# Mutating a helical minibinder against a PadR regulator

The target is a PadR family transcriptional regulator from Alphaproteobacteria.

Target sequence: MGRFFDHGDLRLVVLKLIADKPSYGYELIKAIETAAGGAYTPSPGVVYPTLTLLEELGYVVASEAGGGKKLYTITAEGEAFLVSNEQPVRSLFERMAEAASTSAAFSPQILRARENLKTALRLKLHGGQLTAEQIAGIAKALDDAAATIETL

Starting binder: SEERKKLIRRIRIAFILSFIDFMEELYEIFEEIIEELSKYISSKEIEELKEEYDEIFRELYEEMEEVLDELKELEKQ

Modelled complex:
């Protein structure tokens, strides 16, 4: 799949999301993935330098929140930049929404189900060692789901 | 001087922009390599390779931060 965004588009998307609410970098990655319905997941190796760029331009400020995480908040300059770029920002979010609506594999229903499955597995595995019977049961459930999906 | 500070700031911004472009290109190449290798090596080996690439990408980001810190120190002179 080719490049989802043109050069420079990601900074507009990231800045808009921070304007909507103060955010950590990992939350921005998830928000973009969700907005695109899974059709696009930005790399941390591009998102974090993009945040550094926005900070250097004076469009966001970072506050240390402990644990090495930084919370990003928009500045007045960042707000003004979004106003000056209202049309490009709108177009980018429409493009993400269109991708989400046209991808059956990444529909909100499928993404929600995928996250529910991830959470169930995480909780079960965190509960300690699994018996052979539990492992077989989990494997069978996953195999059955895959077989059903293949017939659709 | 103010002219020197403005120049160093412009250099920092240009550097970050170039780094972002470089990282985007590198991720595209990495994805192509992973796709091709997946035809020949196991899923476990693919995941191990992805972890190695993640470490390389993190180190590159840390080096970018070091360069920016050095440029900020020059600005104070």

All structures and binding effects described here were computed, not measured.

## Mutant 1: L17N/E28R

The starting design served as the first baseline. On its first helix, L17 packed against the target's L53, and E28 formed a salt bridge with the target's R3.

The predicted consequence of L17N/E28R for binding was little or no change. N17 still rested on L53, while R28 only grazed R3, and the binder's E24 lost a hydrogen bond to the target's H7. The original salt bridge seemed dispensable, but with no gain the baseline stayed.

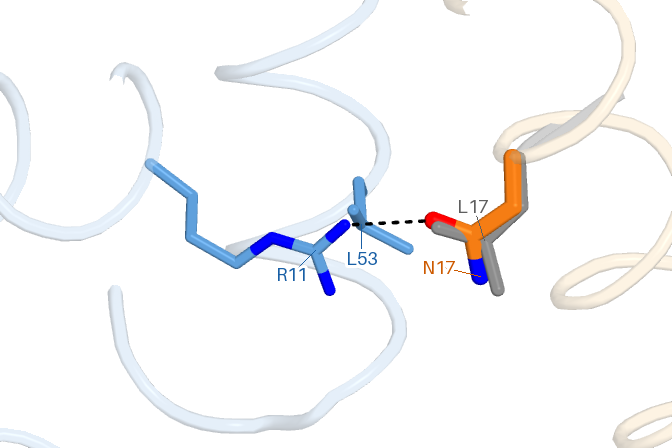
L17N near the target's R11 and L53, with the old side chain in gray, the new one in orange and target residues in blue. Throughout, dashed lines are the polar contacts of just the one model drawn; the text follows the consensus of the predictions, so the two can differ.

## Mutant 2: I20Y/E24A

The binder's I20 sat on the target's P49 and L53. Its E24 made a salt bridge to R3, hydrogen-bonded to H7 and packed against V46.

This mutant was predicted to bind far more loosely than the baseline, and no reliable complex emerged. Tyrosine may have been too bulky for the isoleucine's place, and alanine could offer none of glutamate's polar interactions. Either might have been responsible.

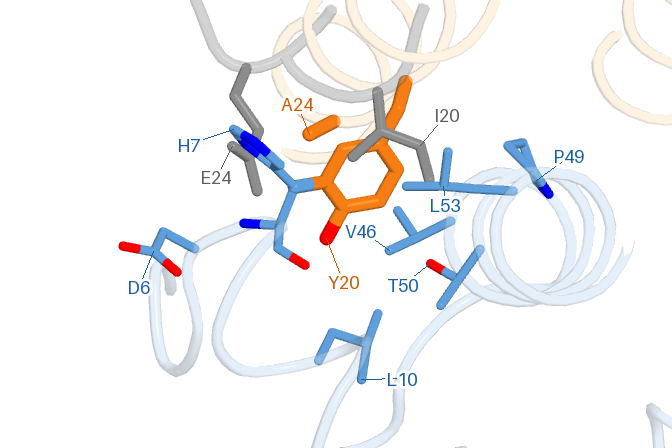
I20Y/E24A with the target's H7, V46, P49 and L53.

## Mutant 3: D21E/Y27K

On the binder, D21 lay against the target's H7 and hydrogen-bonded to it. Y27 covered the target's S43, G45 and V46, with a hydrogen bond to S43.

In the prediction, D21E/Y27K appeared to impair binding severely, leaving the binder's placement uncertain. Glutamate's extra carbon may have spoiled the geometry at H7, or a charged lysine may have been a poor cover for the uncharged patch around G45.

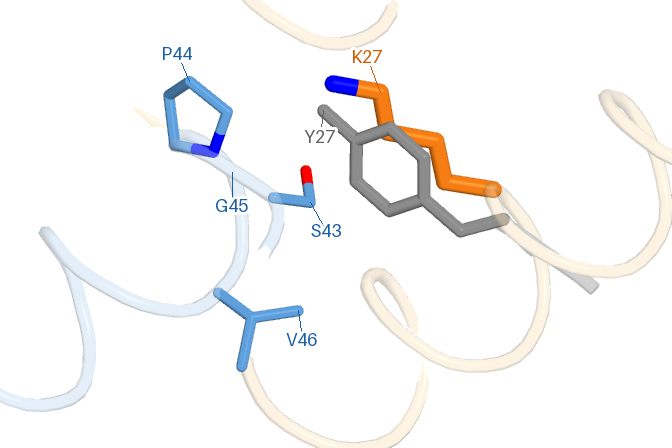
Y27K, overlaid on the baseline pose, beside the target's S43, G45 and V46.

## Mutant 4: R12L/E24R

The binder's R12 packed against the target's E56 and formed a salt bridge with it, while E24 paired with the target's R3.

The computed result was a large loss, with no trustworthy pose. The mutations removed both charge pairs, and R24 would have brought a positive charge toward R3, a plausible source of repulsion.

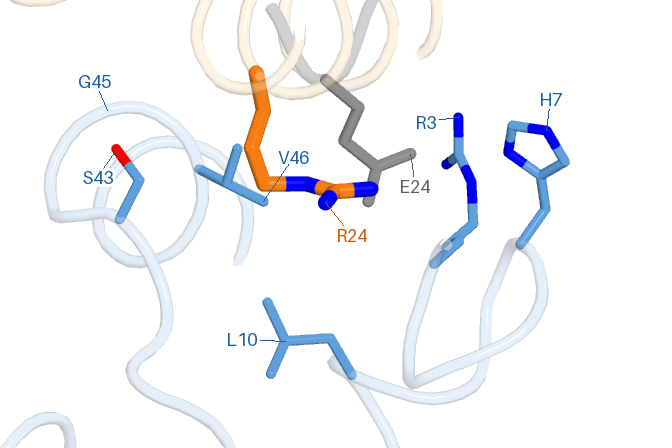
E24R, overlaid on the baseline pose, near the target's R3, H7 and V46.

## Mutant 5: F19L/E24T

The binder's F19 rested on the target's P49, and E24 reached R3, H7 and V46.

F19L/E24T was expected to be much looser than the baseline. L19 made no lasting contact, and T24 held on to H7 but not R3 or V46. The binder's I20 and D54 picked up the target's H7 and P44, respectively, while its M64 left T52. Both replacements probably had too little reach, though their effects could not be separated.

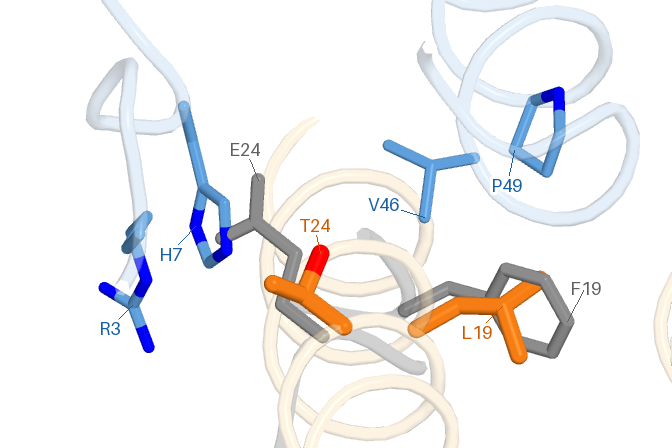
F19L/E24T with the target's R3, H7, V46 and P49.

## Mutant 6: R9F/E65K

The binder's R9 hydrogen-bonded to the backbone of the target's E56. On the binder's second helix, E65 hydrogen-bonded to the target's T52.

R9F/E65K appeared to weaken predicted binding sharply, and the complex could not be modelled with confidence. A phenylalanine side chain cannot donate a hydrogen bond, and lysine reversed the charge beside T52, so either contact could have failed.

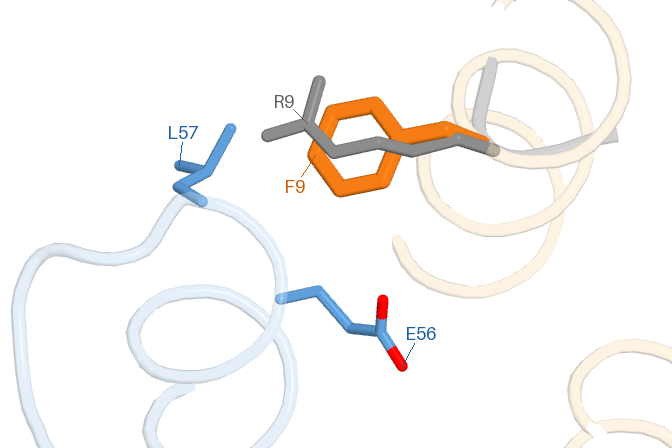
R9F, overlaid on the baseline pose, next to the target's E56 and L57.

## Mutant 7: D21N/L68Q

The binder's D21 hydrogen-bonded to the target's H7, while L68, on the second helix, just brushed T52.

The modelled consequence was a clear loss of binding. N21 kept both the bond and the packing at H7, but Q68 found no stable partner, and the binder's M64 slipped off T52. Poorer packing there may explain the decline, although removing the charge at position 21 could also have mattered.

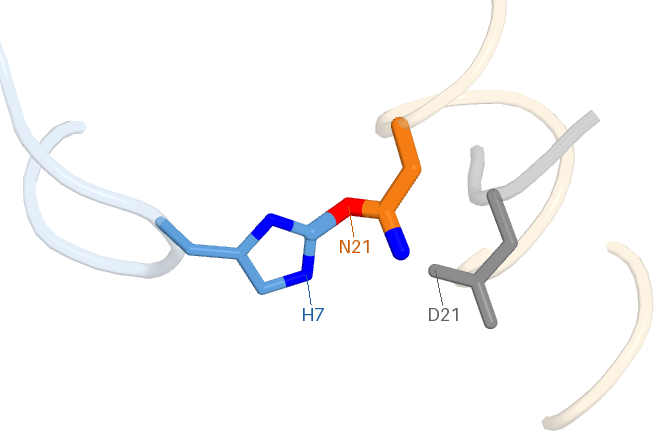
D21N beside the target's H7.

## Mutant 8: I13L/M64Y

The binder's I13 packed against the target's L57, and M64 lay across P49 and T52.

This mutant was predicted to be far looser than the baseline, with no dependable binding mode. Leucine branches differently from isoleucine, and tyrosine is wider and stiffer than methionine. The likely problem was shape, at one site or both.

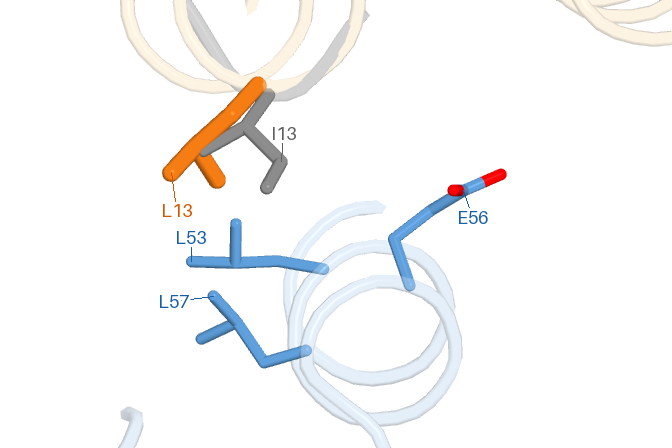
I13L, overlaid on the baseline pose, with the target's L53, E56 and L57.

## Mutant 9: R12Y/I16N

The binder's R12 formed its salt bridge with the target's E56. One helical turn along, I16 packed against L53 and E56.

R12Y/I16N appeared to impair binding heavily in the model, which settled on no convincing pose. Giving up a charge pair while placing a polar amide against L53 probably undermined this end of the interface.

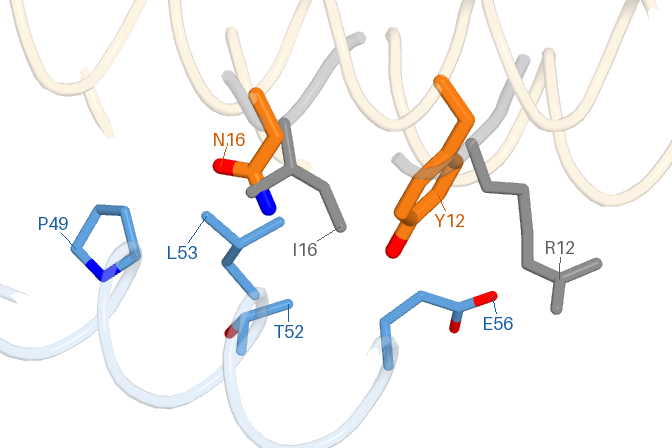
R12Y/I16N with the target's T52, L53 and E56.

## Mutant 10: Y27H/L49I

The binder's Y27 spanned the target's S43, G45 and V46, whereas the binder's L49 had no persistent contact with the target.

The predicted effect on binding was negligible. H27 packed only on S43, without the hydrogen bond, and I49 stayed out of contact. The binder's F57 now touched the target's G45, perhaps making up for the smaller ring. The starting design remained the baseline.

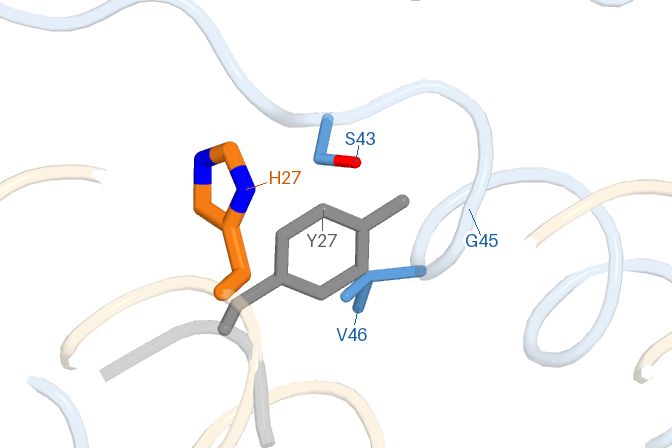
Y27H beside the target's S43, G45 and V46.

## Mutant 11: R9K/F57G

The binder's R9 bonded to the backbone of the target's E56. F57, on the binder's second helix, made no consistent target contact in the baseline.

R9K/F57G was predicted to bind more tightly than the baseline. K9 preserved the backbone bond, G57 lightly touched the target's G45, and the binder's D54 and R58 both gained packing on P44. Removing the ring may have let the second helix settle closer, although lysine's contribution was not tested alone. This mutant became the new baseline.

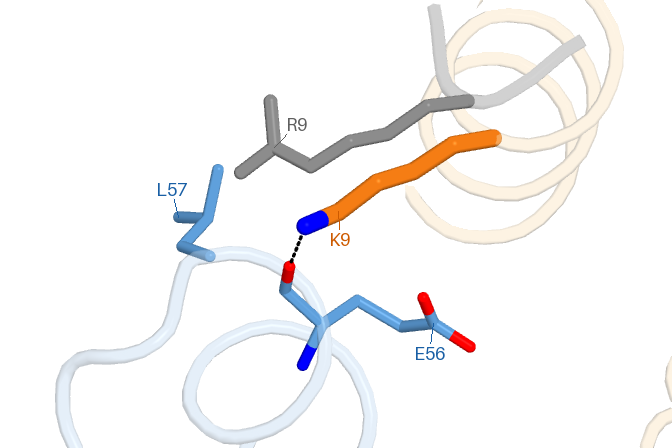
R9K next to the target's E56 and L57.

## Mutant 12: M23Q/E24F

In the new baseline, the binder's M23 packed on the target's G45, while E24 paired with R3 and touched V46.

M23Q/E24F appeared to have essentially no effect on predicted binding. Q23 stayed on G45 and added a bond to its backbone. F24 packed against the target's R3, D6, H7, L10 and V46, and contact with H7 was gained by the binder's I20 and reduced for D21. Broad packing seemed able to stand in for the salt bridge, but the mutations were not kept.

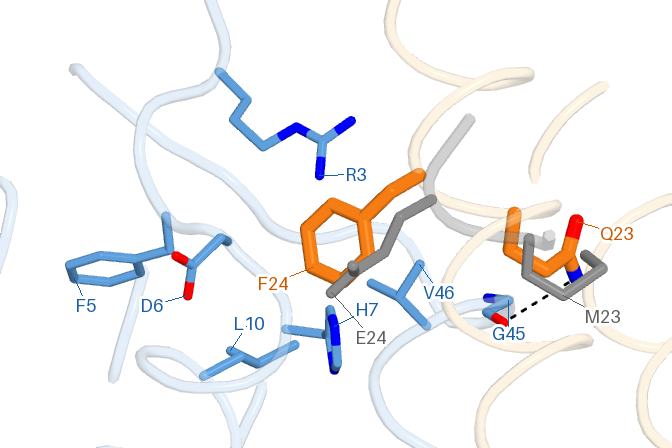
M23Q/E24F with the target's R3, H7, L10, G45 and V46.

## Mutant 13: L17P/E65K

The binder's L17 lay against the target's L53, and in this baseline E65 only skimmed T52 and K70.

The computed consequence was a steep loss of binding. P17 still touched L53, but K65 had no regular partner. The binder's I16 and R58 lost the target's T52 and P44, respectively, while I20 gained T50. Proline lacks the backbone hydrogen that a helix needs and may have distorted it. Lysine near the target's K70 was another suspect.

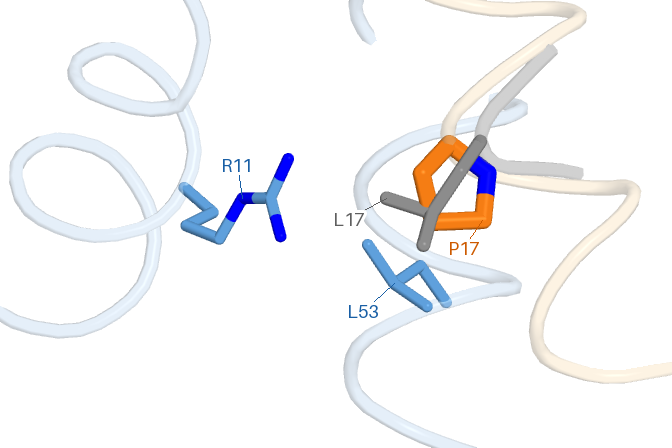
L17P near the target's R11 and L53.

## Mutant 14: F19N/R58W

The binder's F19 packed on the target's P49, and R58 on P44.

F19N/R58W was expected to be on par with the baseline, which stayed in place. N19 lost contact, while W58 covered both P44 and Y48. The binder's Y27 moved from the target's S43 to Y40, its Y53 took up S43, and its Y61 lost a hydrogen bond to T52. Tryptophan's extra packing may have offset the losses, or F19 may have contributed little.

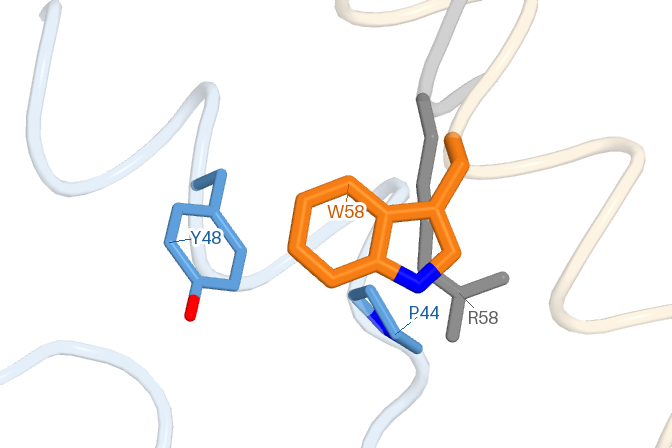
R58W beside the target's P44 and Y48.

## Mutant 15: I20N/Y61V

The binder's I20 packed on the target's P49 and L53. Y61 lay against Y48 and P49 and hydrogen-bonded to T52.

I20N/Y61V appeared to damage predicted binding badly. N20 traded its packing for hydrogen bonds to the target's R11 and T50, and V61 reached only G45 and P49. The binder also lost E24's salt bridge and the contacts of D54 and R58 with P44. The new polar bonds probably could not repay the lost hydrophobic contact.

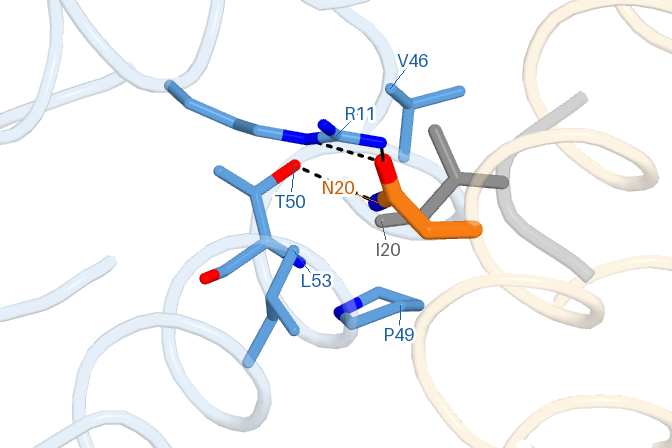
I20N with the target's R11, P49, T50 and L53.

## Mutant 16: R12N/E24K

The binder's R12 and E24 formed salt bridges with the target's E56 and R3, respectively.

The modelled outcome was a major loss. N12 still touched and hydrogen-bonded to E56. K24 bonded to the backbone of D6 and packed on H7 and V46, while the binder's D21 lost its packing on H7. As in mutant 4, both charge pairs were gone, and neutral hydrogen-bonding partners were apparently not enough.

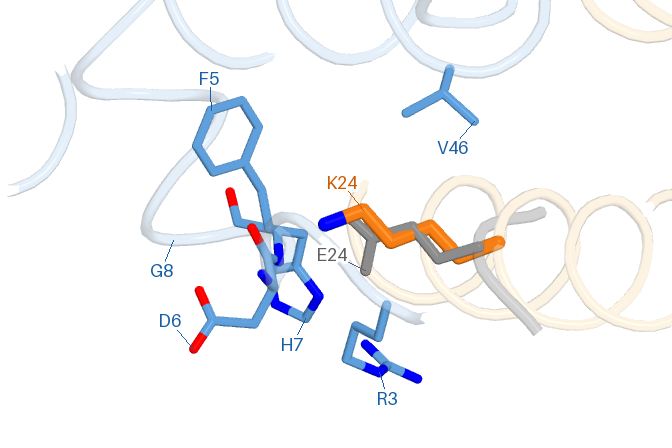
E24K near the target's R3, D6, H7 and V46.

## Mutant 17: E24M/Y27Q

The binder's E24 paired with the target's R3 and touched V46, while Y27 rested on S43.

E24M/Y27Q was predicted to be tighter than the baseline. M24 packed against the target's R3, D6, H7, L10 and V46. Q27 hydrogen-bonded to the backbone of T41 and to both the backbone and side chain of S43. The binder's I20 gained H7 and E28 gained G2, though D21 lost its packing on H7.

Flexible methionine seemed to suit the partly hydrophobic patch, and glutamine's amide the exposed loop backbone. Neither could be credited alone, and both were carried into the new baseline.

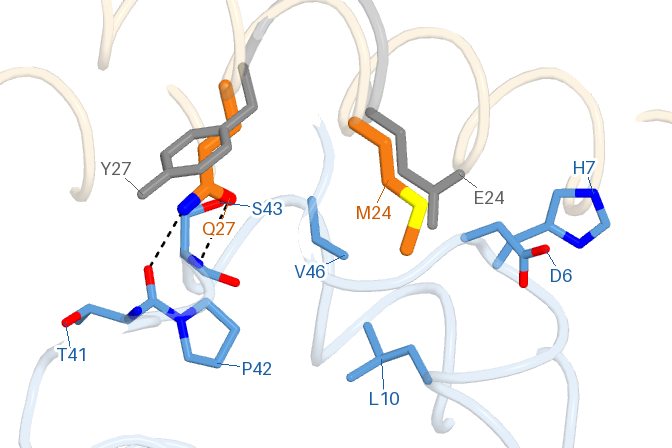
E24M/Y27Q with the target's H7, L10, T41, S43 and V46.

## Mutant 18: K9R/Q27R

The binder's K9 bonded to the backbone of the target's E56, and Q27 bonded to T41 and S43.

K9R/Q27R appeared to impair predicted binding greatly. The pose shifted, neither arginine held a contact, and the binder's I20 and E28 lost the target's H7 and G2. Since R9 had been tolerated in the starting design, Q27R was the likelier cause: arginine is longer and, unlike glutamine, its side chain cannot accept hydrogen bonds.

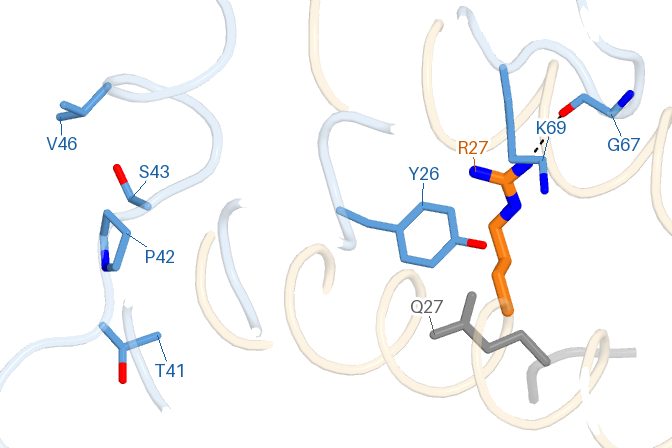
Q27R near the target's T41, P42 and S43.

## What this target wants from a binder

The best design was mutant 17, which differed from the start by R9K/E24M/Y27Q/F57G. It was predicted to bind far better than the starting design, with a confidently modelled interface.

Final binder: SEERKKLIKRIRIAFILSFIDFMMELQEIFEEIIEELSKYISSKEIEELKEEYDEIGRELYEEMEEVLDELKELEKQ

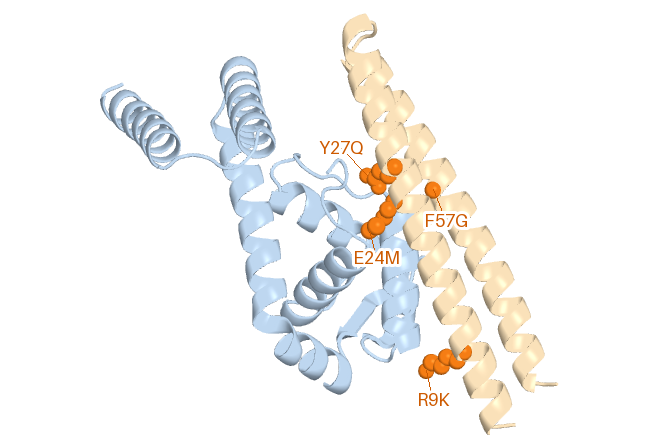
The final complex, with the target in pale blue, the binder in pale orange and side chains that differ from the start as orange spheres.

Because mutations came in pairs, these preferences are inferences. The predictions favored a hydrophobic center, with the binder's I16, I20, Y61 and M64 covering the target's Y48, P49, T52 and L53. On one side, they favored the binder's K9 and R12, bonding to the backbone and charged side chain of the target's E56.

On the other side, they favored a large nonpolar residue such as methionine at binder position 24, against the target's H7, L10 and V46, and glutamine at 27 for the T41–S43 loop. Glycine at binder position 57 seemed to leave room for D54 and R58 to meet the target's P44. Binder positions 17, 19 and 28 looked more forgiving.

The predictions disfavored mutants that removed the binder's R12, put a positive charge at 24, 27 or 65, shortened 24 to alanine or threonine, placed proline in the first helix, or changed the size or polarity of the central hydrophobic side chains.